This nanobody covers a mostly helical surface of a DUF2007 domain-containing protein from Pelomicrobium, where hydrophobic side chains lie among polar and charged ones. Every structure and outcome here is a computed prediction, with no affinity measurement behind it.

Target: MCPEYVELYRPIDVQELALIKLHLDARGIRFYVANENFGSLLPGTALGGMQLMVDRRDAARCAEILRDELGIQTPWQP

Starting nanobody: DVQLVESGGGLVQPGGSLRLSCAASESGSRRRSQAWYRQGPGEQRELVAVITSSGEGIYADSVKGRFTISRDNAKNMVYLLMSNLRPEDTAVYYCNRGVREPWGQGTQVTVSS

The predicted pose of the binder on its target:
Amino acid sequence: MCPEYVELYRPIDVQELALIKLHLDARGIRFYVANENFGSLLPGTALGGMQLMVDRRDAARCAEILRDELGIQTPWQP
Amino acid sequence: DVQLVESGGGLVQPGGSLRLSCAASESGSRRRSQAWYRQGPGEQRELVAVITSSGEGIYADSVKGRFTISRDNAKNMVYLLMSNLRPEDTAVYYCNRGVREPWGQGTQVTVSS
Repeated sequence: MCPEYVELYRPIDVQELALIKLHLDARGIRFYVANENFGSLLPGTALGGMQLMVDRRDAARCAEILRDELGIQTPWQP
Repeated sequence: DVQLVESGGGLVQPGGSLRLSCAASESGSRRRSQAWYRQGPGEQRELVAVITSSGEGIYADSVKGRFTISRDNAKNMVYLLMSNLRPEDTAVYYCNRGVREPWGQGTQVTVSS
């Protein structure tokens, strides 16, 4: 079954993204970041910025990690 | 609100060791991960290490095997033990729980012969 990626969160800058990546990588969670190079050069632009994409099956777990470890509330809802 | 205050920086020779401290100025800093970042001259602030709410350390590749992050929840302290220091470790070191919280003044680490 192919993973279905959903947008979980839009990091504010590369420092926040690095923090999130480290937490997810440590837990073996697959993810990718849309517009990563674009967002790192032009944070908060009208071009949509960086988008953290996770497997839909992991989305609830990822949202909990972001909330519990980082104090981040994500806009994603099931 | 919790404010985090960095200390323990200084001038050290290559190959030396230094321990940085991150003190919570107010109670309530437990249960979340805390991180160390650093910013070298003309560089962006980069993530160095994280200690999770459960006490596990996670490290950037550039410092694995040389740096150790730890925490003492009873004292509301997080530490970064830096060993085998190199000139490229020269930076202002900052601790933070998440980038949306205010950055402190940091603590300068200078590695020079």

Numbering is sequential along each chain. On the target, the site takes in loop residues I12 and D13, a helical stretch from Q15 to R27, and helical D68 to L70, followed by G71 and I72 in a loop. Replacements are always in the binder, whose positions 31–33 belong to CDR1, 50–59 to CDR2 and 97–100 to CDR3. Each variant is built from and compared with the baseline, the best design so far.

Which better describes V50P+Y59L+R97T: a stronger predicted binder than the baseline, or a weaker one? V50 rests against target L22 and H23, Y59 grazes L22, and R97 brushes L19, E69 and L70.

Prediction: A much weaker one. P50 meets L19 and L22 but leaves H23, while L59 and T97 make no lasting contact. Binder S33 loses a hydrogen bond to E69's backbone, and R100 leaves target I12. Proline may distort the start of CDR2.

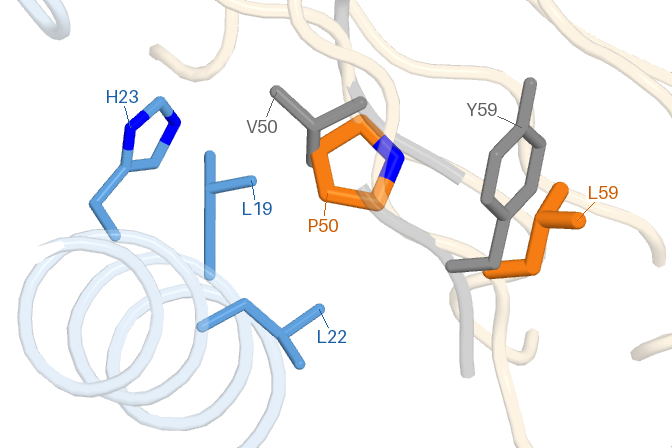
V50P and Y59L near target L19, L22 and H23, with old side chains gray, new ones orange and target residues blue. Only one of the repeated predictions is pictured each time, with dashes for its possible hydrogen bonds; the description keeps to bonds found in a majority of the models.

What is the predicted effect of S33A+S53P+R100D on binding? S33 hydrogen-bonds to target H23 and E69, and S53 to E69. R100 forms a salt bridge with E16, hydrogen-bonds to Y9 and touches I12.

Prediction: Strongly negative. The variant cannot be placed reliably on the target. Losing both hydroxyls and putting an acid near E16 could each contribute.

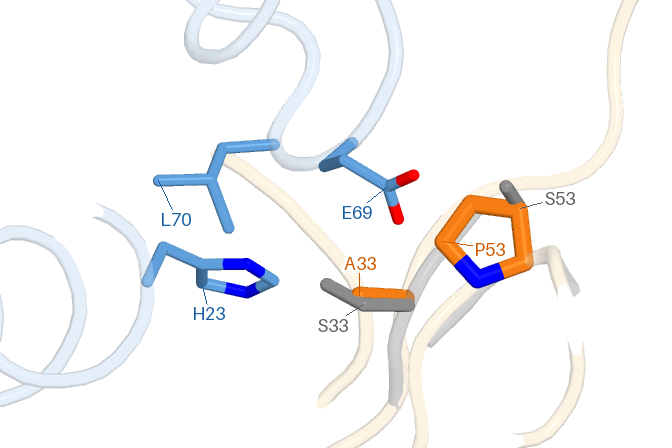
S33A and S53P, overlaid on the baseline pose, near target H23, E69 and L70.

Does S33Y+V99H+R100H leave predicted affinity intact? S33 bonds to target H23 and E69, V99 lies against Q15 and E16, and R100 pairs with E16.

Prediction: No, it drops sharply, and no dependable arrangement emerges. Tyrosine may crowd the close backbone approach to E69, and largely neutral histidine is a poor substitute in a salt bridge.

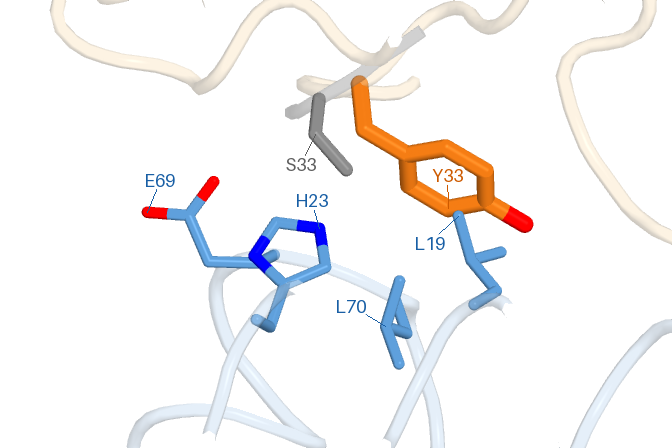
S33Y beside target L19, H23, E69 and L70.

Is I58A+G98N+V99G expected to gain or lose affinity? I58 covers target L22 and A26, G98 skims L19, and V99 meets Q15 and E16.

Prediction: It loses a great deal, and its position on the target is uncertain. Alanine probably leaves the hydrophobic patch poorly covered, though moving CDR3's glycine could also matter.

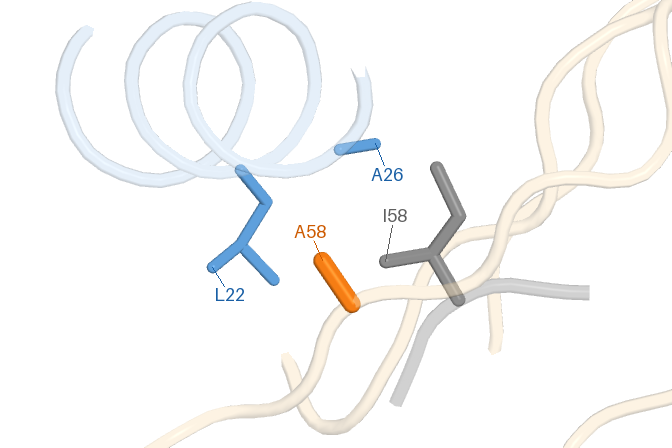
I58A beside target L22 and A26.

Is R32M+V50S+S53Y predicted to be a stronger binder or a weaker one? R32 touches target E69 and bonds to L70's backbone, V50 contacts L22 and H23, and S53 hydrogen-bonds to E69.

Prediction: A stronger one, and it becomes the baseline. M32 settles against L70 and G71, S50 hydrogen-bonds to H23, and Y53 only grazes E69. Binder framework W103 gains contact with target Q15. A nonpolar neighbor for L70 and a polar partner for H23 are plausible benefits, but their shares cannot be separated.

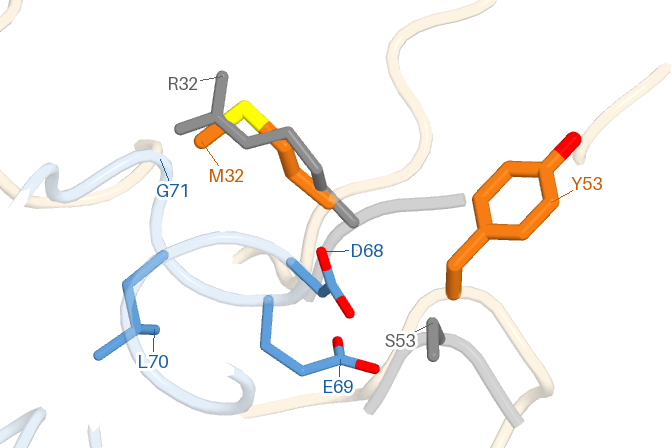
R32M and S53Y near target D68 to G71.

What does M32I+Y59M+V99N do to predicted binding? M32 contacts target L70 and G71, Y59 brushes L22, and V99 now lies against I12, Q15 and E16.

Prediction: The effect is positive, and these replacements carry forward into the new baseline. I32 keeps L70, M59 still just reaches L22, and N99 hydrogen-bonds to target D13, although binder R45 lets go of Q15. Asparagine's amide suits an aspartate and may contribute to the gain.

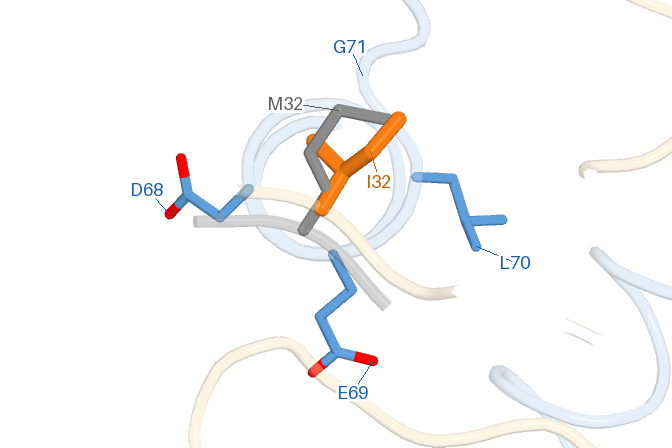
M32I beside target D68 to G71.

Does predicted affinity survive S33N+S50Q+R100Y? S33 hydrogen-bonds to target E69's backbone, S50 bonds to H23, and R100 pairs with E16.

Prediction: No, it falls steeply, with no trustworthy placement. The amides can still hydrogen-bond but may be too long for the serines' places, and tyrosine supplies no positive charge.

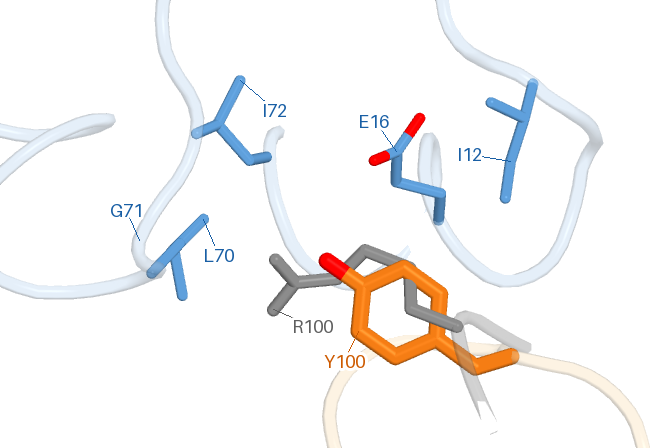
R100Y, overlaid on the baseline pose, near target I12, E16 and L70 to I72.

Should S33R+S50R+R100E gain or lose affinity in the model? The serines hold target E69's backbone and H23, while R100 complements E16.

Prediction: It loses heavily, and the complex is poorly defined. The arginines probably overfill the serines' space, and glutamate would repel E16.

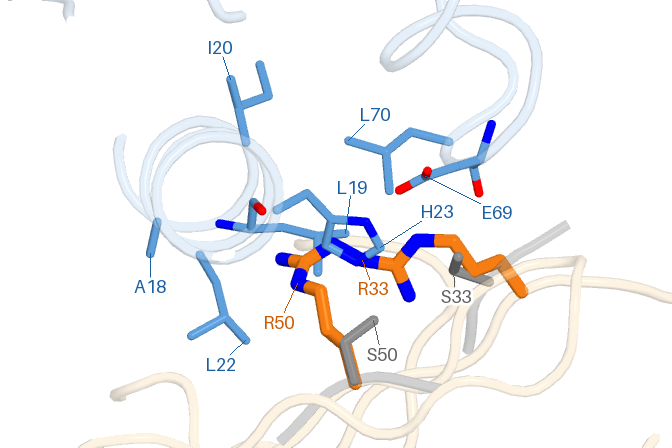
S33R and S50R, overlaid on the baseline pose, near target L19, H23, E69 and L70.

Which describes S33E+R97H+G98K: stronger predicted binding, or weaker? S33 bonds to target E69's backbone, R97 grazes L19, and G98 lightly touches D13, Q15, E16 and L19.

Prediction: Far weaker, with no reliable binding position. Glutamate brings a like charge toward E69, and lysine may need more room than glycine leaves.

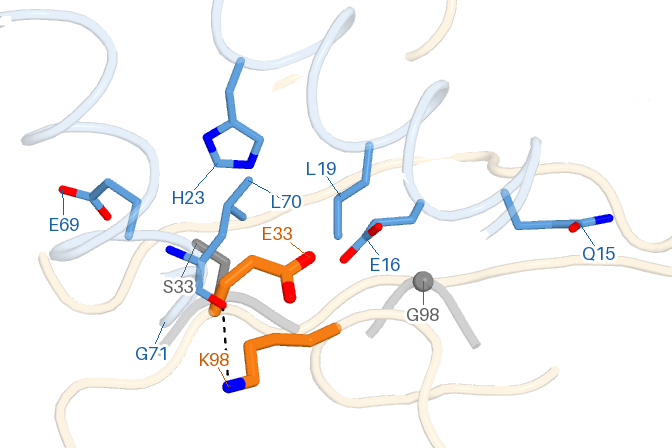
S33E and G98K near target Q15, E16, L19 and E69.

What effect is expected from S33E+T52P+N99V? S33 bonds to target E69's backbone, T52 brushes H23, R27 and E69, and N99 bonds to D13.

Prediction: A strongly negative one. E33 lies against L19 and L70 without the E69 bonds, P52 meets H23 and E69, and V99 has no stable partner. Binder I32 leaves L70, and binder E56 loses its salt bridge to target R27. The new contacts apparently cannot repay the lost polar ones.

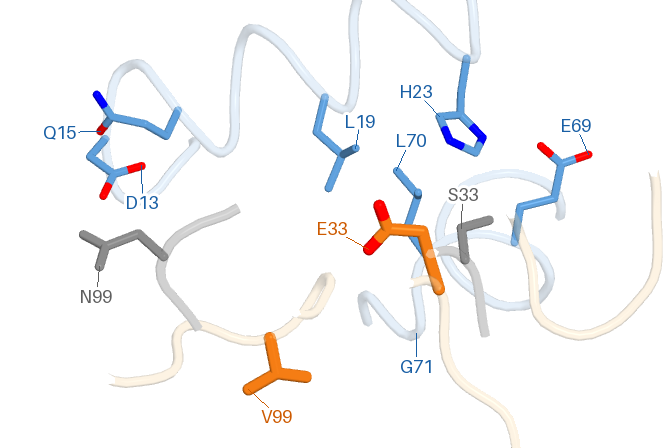
S33E and N99V near target D13, L19, E69 and L70.

Does T52V+E56R+G98R preserve predicted affinity? T52 skims target H23, R27 and E69, E56 pairs with R27, and G98 grazes the stretch from D13 to L19.

Prediction: No, it drops. V52 contacts E69, and R56 forms a salt bridge with E69 but sits near the like-charged R27. R98 reaches L70 and bonds to G71's backbone, while binder N99 adds contact with E16. Turning attraction to R27 into repulsion may outweigh these additions.

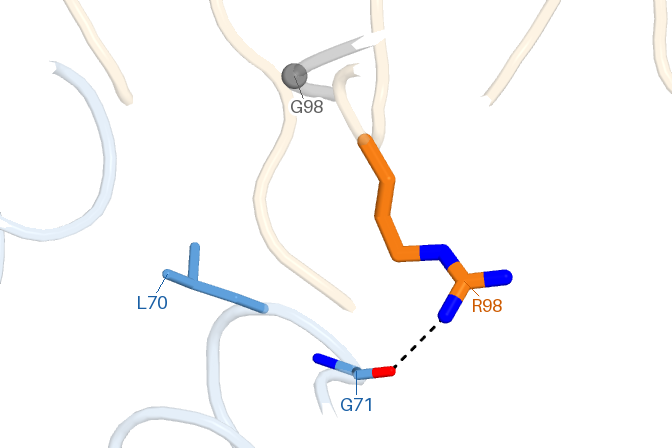
G98R near target L70 and G71, with the old binder overlaid on the new pose.

Is I32H+S33G+G98E predicted to gain or lose affinity? I32 rests on target L70, S33 bonds to E69's backbone, and G98 lightly touches D13, Q15, E16 and L19.

Prediction: It loses substantially. H32 finds no lasting partner, G33 merely brushes E69, and E98 lies against L70. Binder T52 and N99 gain contact with E69 and E16 respectively, but W103 leaves Q15. CDR1's loosened hold is a likely cause, suggesting that smallness alone is insufficient at 33.

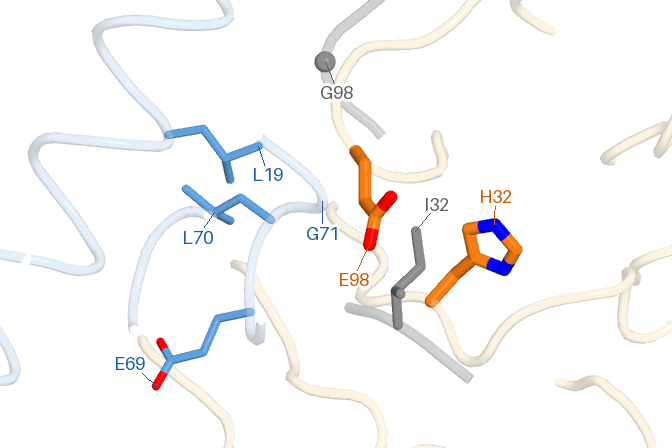
G98E and I32H near target L19, E69 and L70, with the old binder overlaid on the new pose.

Would R31L+S50G+I58A be modelled as a stronger binder or a weaker one? R31 grazes target D68, S50 bonds to H23, and I58 covers L22, H23 and A26.

Prediction: A far weaker one, with an uncertain placement. Trimming both CDR2 side chains removes a hydroxyl and hydrophobic bulk, probably leaving the helix around H23 poorly covered.

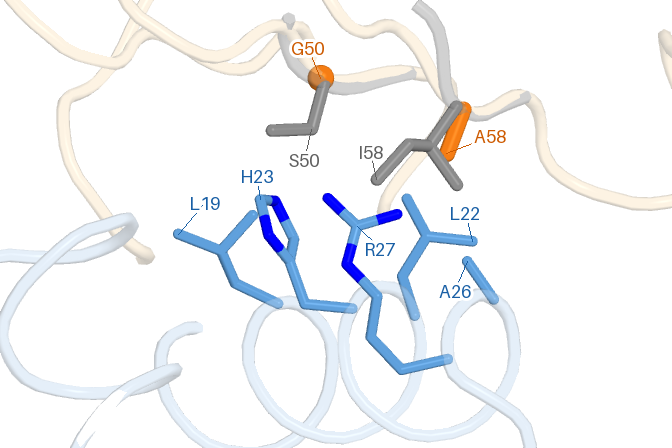
I58A and S50G, overlaid on the baseline pose, near target L22, H23 and A26.

What is the computed effect of E56S+I58A+G98D? E56 pairs with target R27, I58 covers L22, H23 and A26, and G98 skims D13, Q15, E16 and L19.

Prediction: Strongly negative, and no convincing complex forms. CDR2 gives up both charge and bulk, while the aspartate may be repelled by D13 and E16.

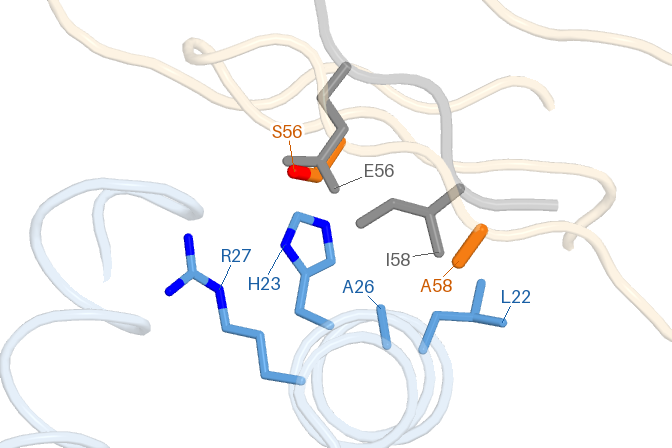
I58A and E56S beside target L22, H23, A26 and R27.

Is predicted affinity intact after R31Q+S50L+R100S? R31 brushes target D68, S50 bonds to H23, and R100 pairs with E16.

Prediction: No, it falls sharply, and the binder cannot be positioned dependably. Leucine offers H23 no hydrogen bond, and serine cannot form the salt bridge. The earlier baseline with valine at 50 did form a complex, so leucine's extra size or the lost arginines may matter more than polarity.

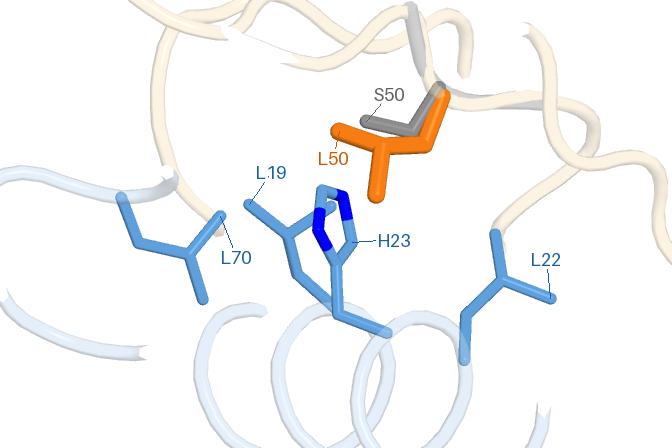
S50L, overlaid on the baseline pose, near target L19, L22 and H23.

Does the model have S33R+G98S+R100N gaining or losing affinity? S33 bonds to target E69's backbone, G98 grazes D13, Q15, E16 and L19, and R100 pairs with E16.

Prediction: Losing, by a wide margin. R33 contacts L19 and L70 and bonds to L70's backbone, S98 makes no lasting contact, and N100 just reaches I12. Binder T52 gains contact with E69, but the lost E69 hydrogen bonds and E16 salt bridge probably count for more.

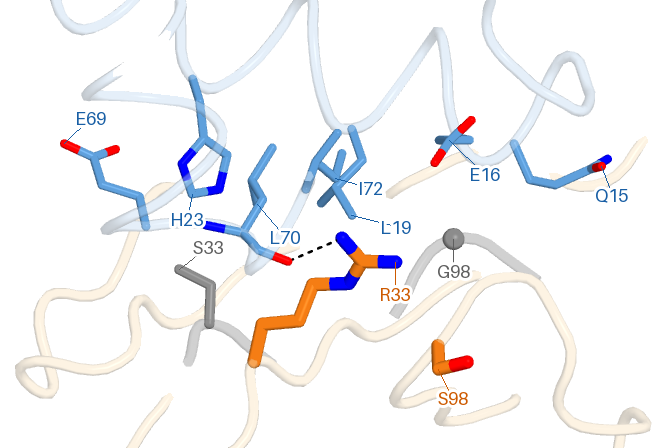
S33R and G98S near target E16, L19, E69 and L70.

Which fits R31Y+G98L+R100G: stronger predicted binding, or weaker? R31 skims target D68, G98 lightly touches D13, Q15, E16 and L19, and R100 pairs with E16.

Prediction: Much weaker. Y31 brushes D68 and E69, L98 nestles against E16, L19, L70 and I72, and G100 has no stable contact. Leucine's largely hydrophobic surroundings look suitable, so the lost salt bridge or an altered CDR3 shape may be responsible.

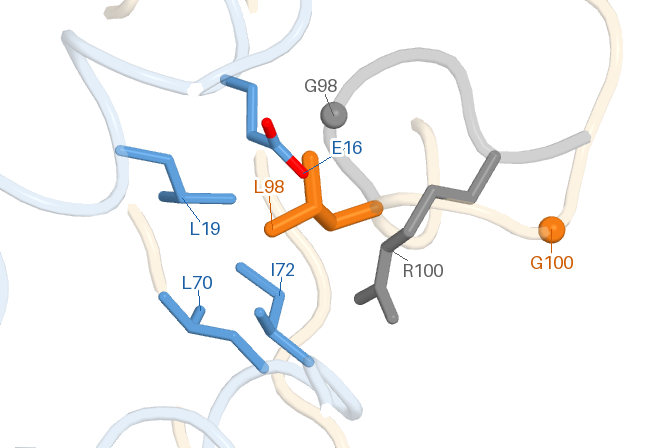
G98L and R100G near target E16, L19, L70 and I72, with the old binder overlaid on the new pose.

What is the predicted effect of I32V+T52V+I58L? I32 rests on target L70, T52 grazes H23, R27 and E69, and I58 covers L22, H23 and A26.

Prediction: Neutral. The variant performs about equally, and the baseline stays. V32 and L58 keep the same partners, and V52 leans on E69. Similar aliphatic side chains seem tolerated, which also makes T52V an unlikely culprit in the T52V+E56R+G98R loss.

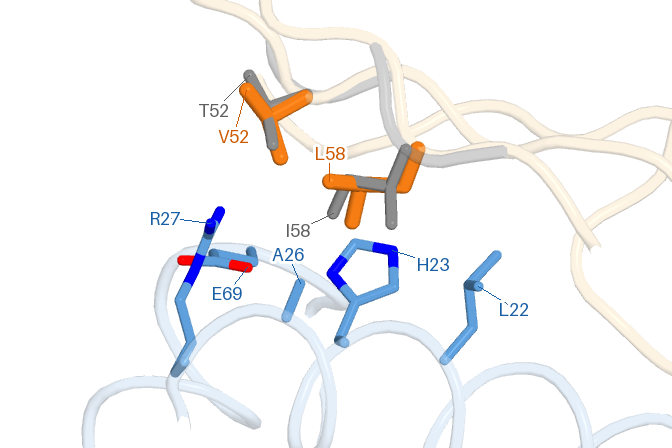
I58L and T52V near target L22, H23, A26 and E69.

Does I32F+T52K+R97M leave expected affinity intact? I32 contacts target L70, T52 brushes H23, R27 and E69, and R97 skims L19.

Prediction: No, it drops greatly. F32 spreads across D68 to G71, K52 pairs with E69 but approaches the positive R27, and M97 makes no lasting contact. Binder E56 loses its R27 salt bridge. At target Q15, binder R45 and N99 gain contact, while Y37 loses its hydrogen bond and W103 withdraws. Repulsion and a shifted fit may outweigh the aromatic ring's wider reach.

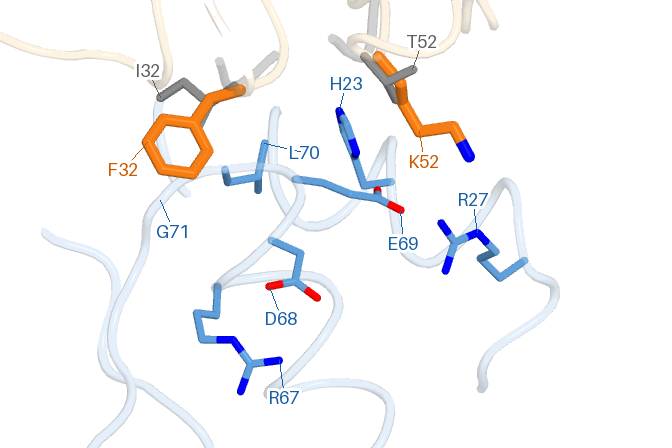
I32F and T52K near target R27 and D68 to G71.

The best design overall is the baseline set by M32I+Y59M+V99N. It differs from the start by R32I+V50S+S53Y+Y59M+V99N, is predicted to bind far better, and has a confidently modelled interface.

Final nanobody: DVQLVESGGGLVQPGGSLRLSCAASESGSRRISQAWYRQGPGEQRELVASITYSGEGIMADSVKGRFTISRDNAKNMVYLLMSNLRPEDTAVYYCNRGNREPWGQGTQVTVSS

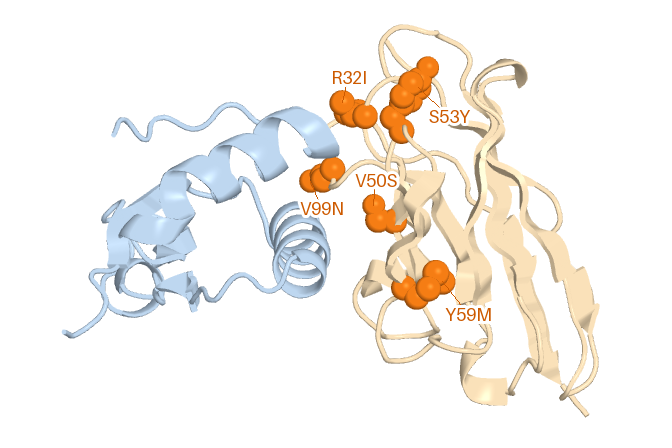
The final complex, with the target pale blue, the binder pale orange and side chains that differ from the start as orange spheres.

What does this target want from a binder? The predictions favor moderate aliphatic side chains over its hydrophobic patches: isoleucine or valine at 32 for target L70, and isoleucine or leucine at 58 for L22, H23 and A26. In the binder's framework, L47 covers target A18, L19 and L22, while Y37 and W103 meet Q15; these positions were never varied.

Around those patches, the predictions favor matched polar partners: serine at 33 for target E69's backbone, serine at 50 for H23, glutamate at 56 for R27, asparagine at 99 for D13 and arginine at 100 for E16.

They disfavor replacing binder S33, R97, G98 or R100, enlarging or removing the serine side chain at 50, shrinking I58 to alanine, and bringing positive charge near target R27. Because replacements always came in groups, these preferences are inferences, and extra contacts alone are no assurance of better predicted binding.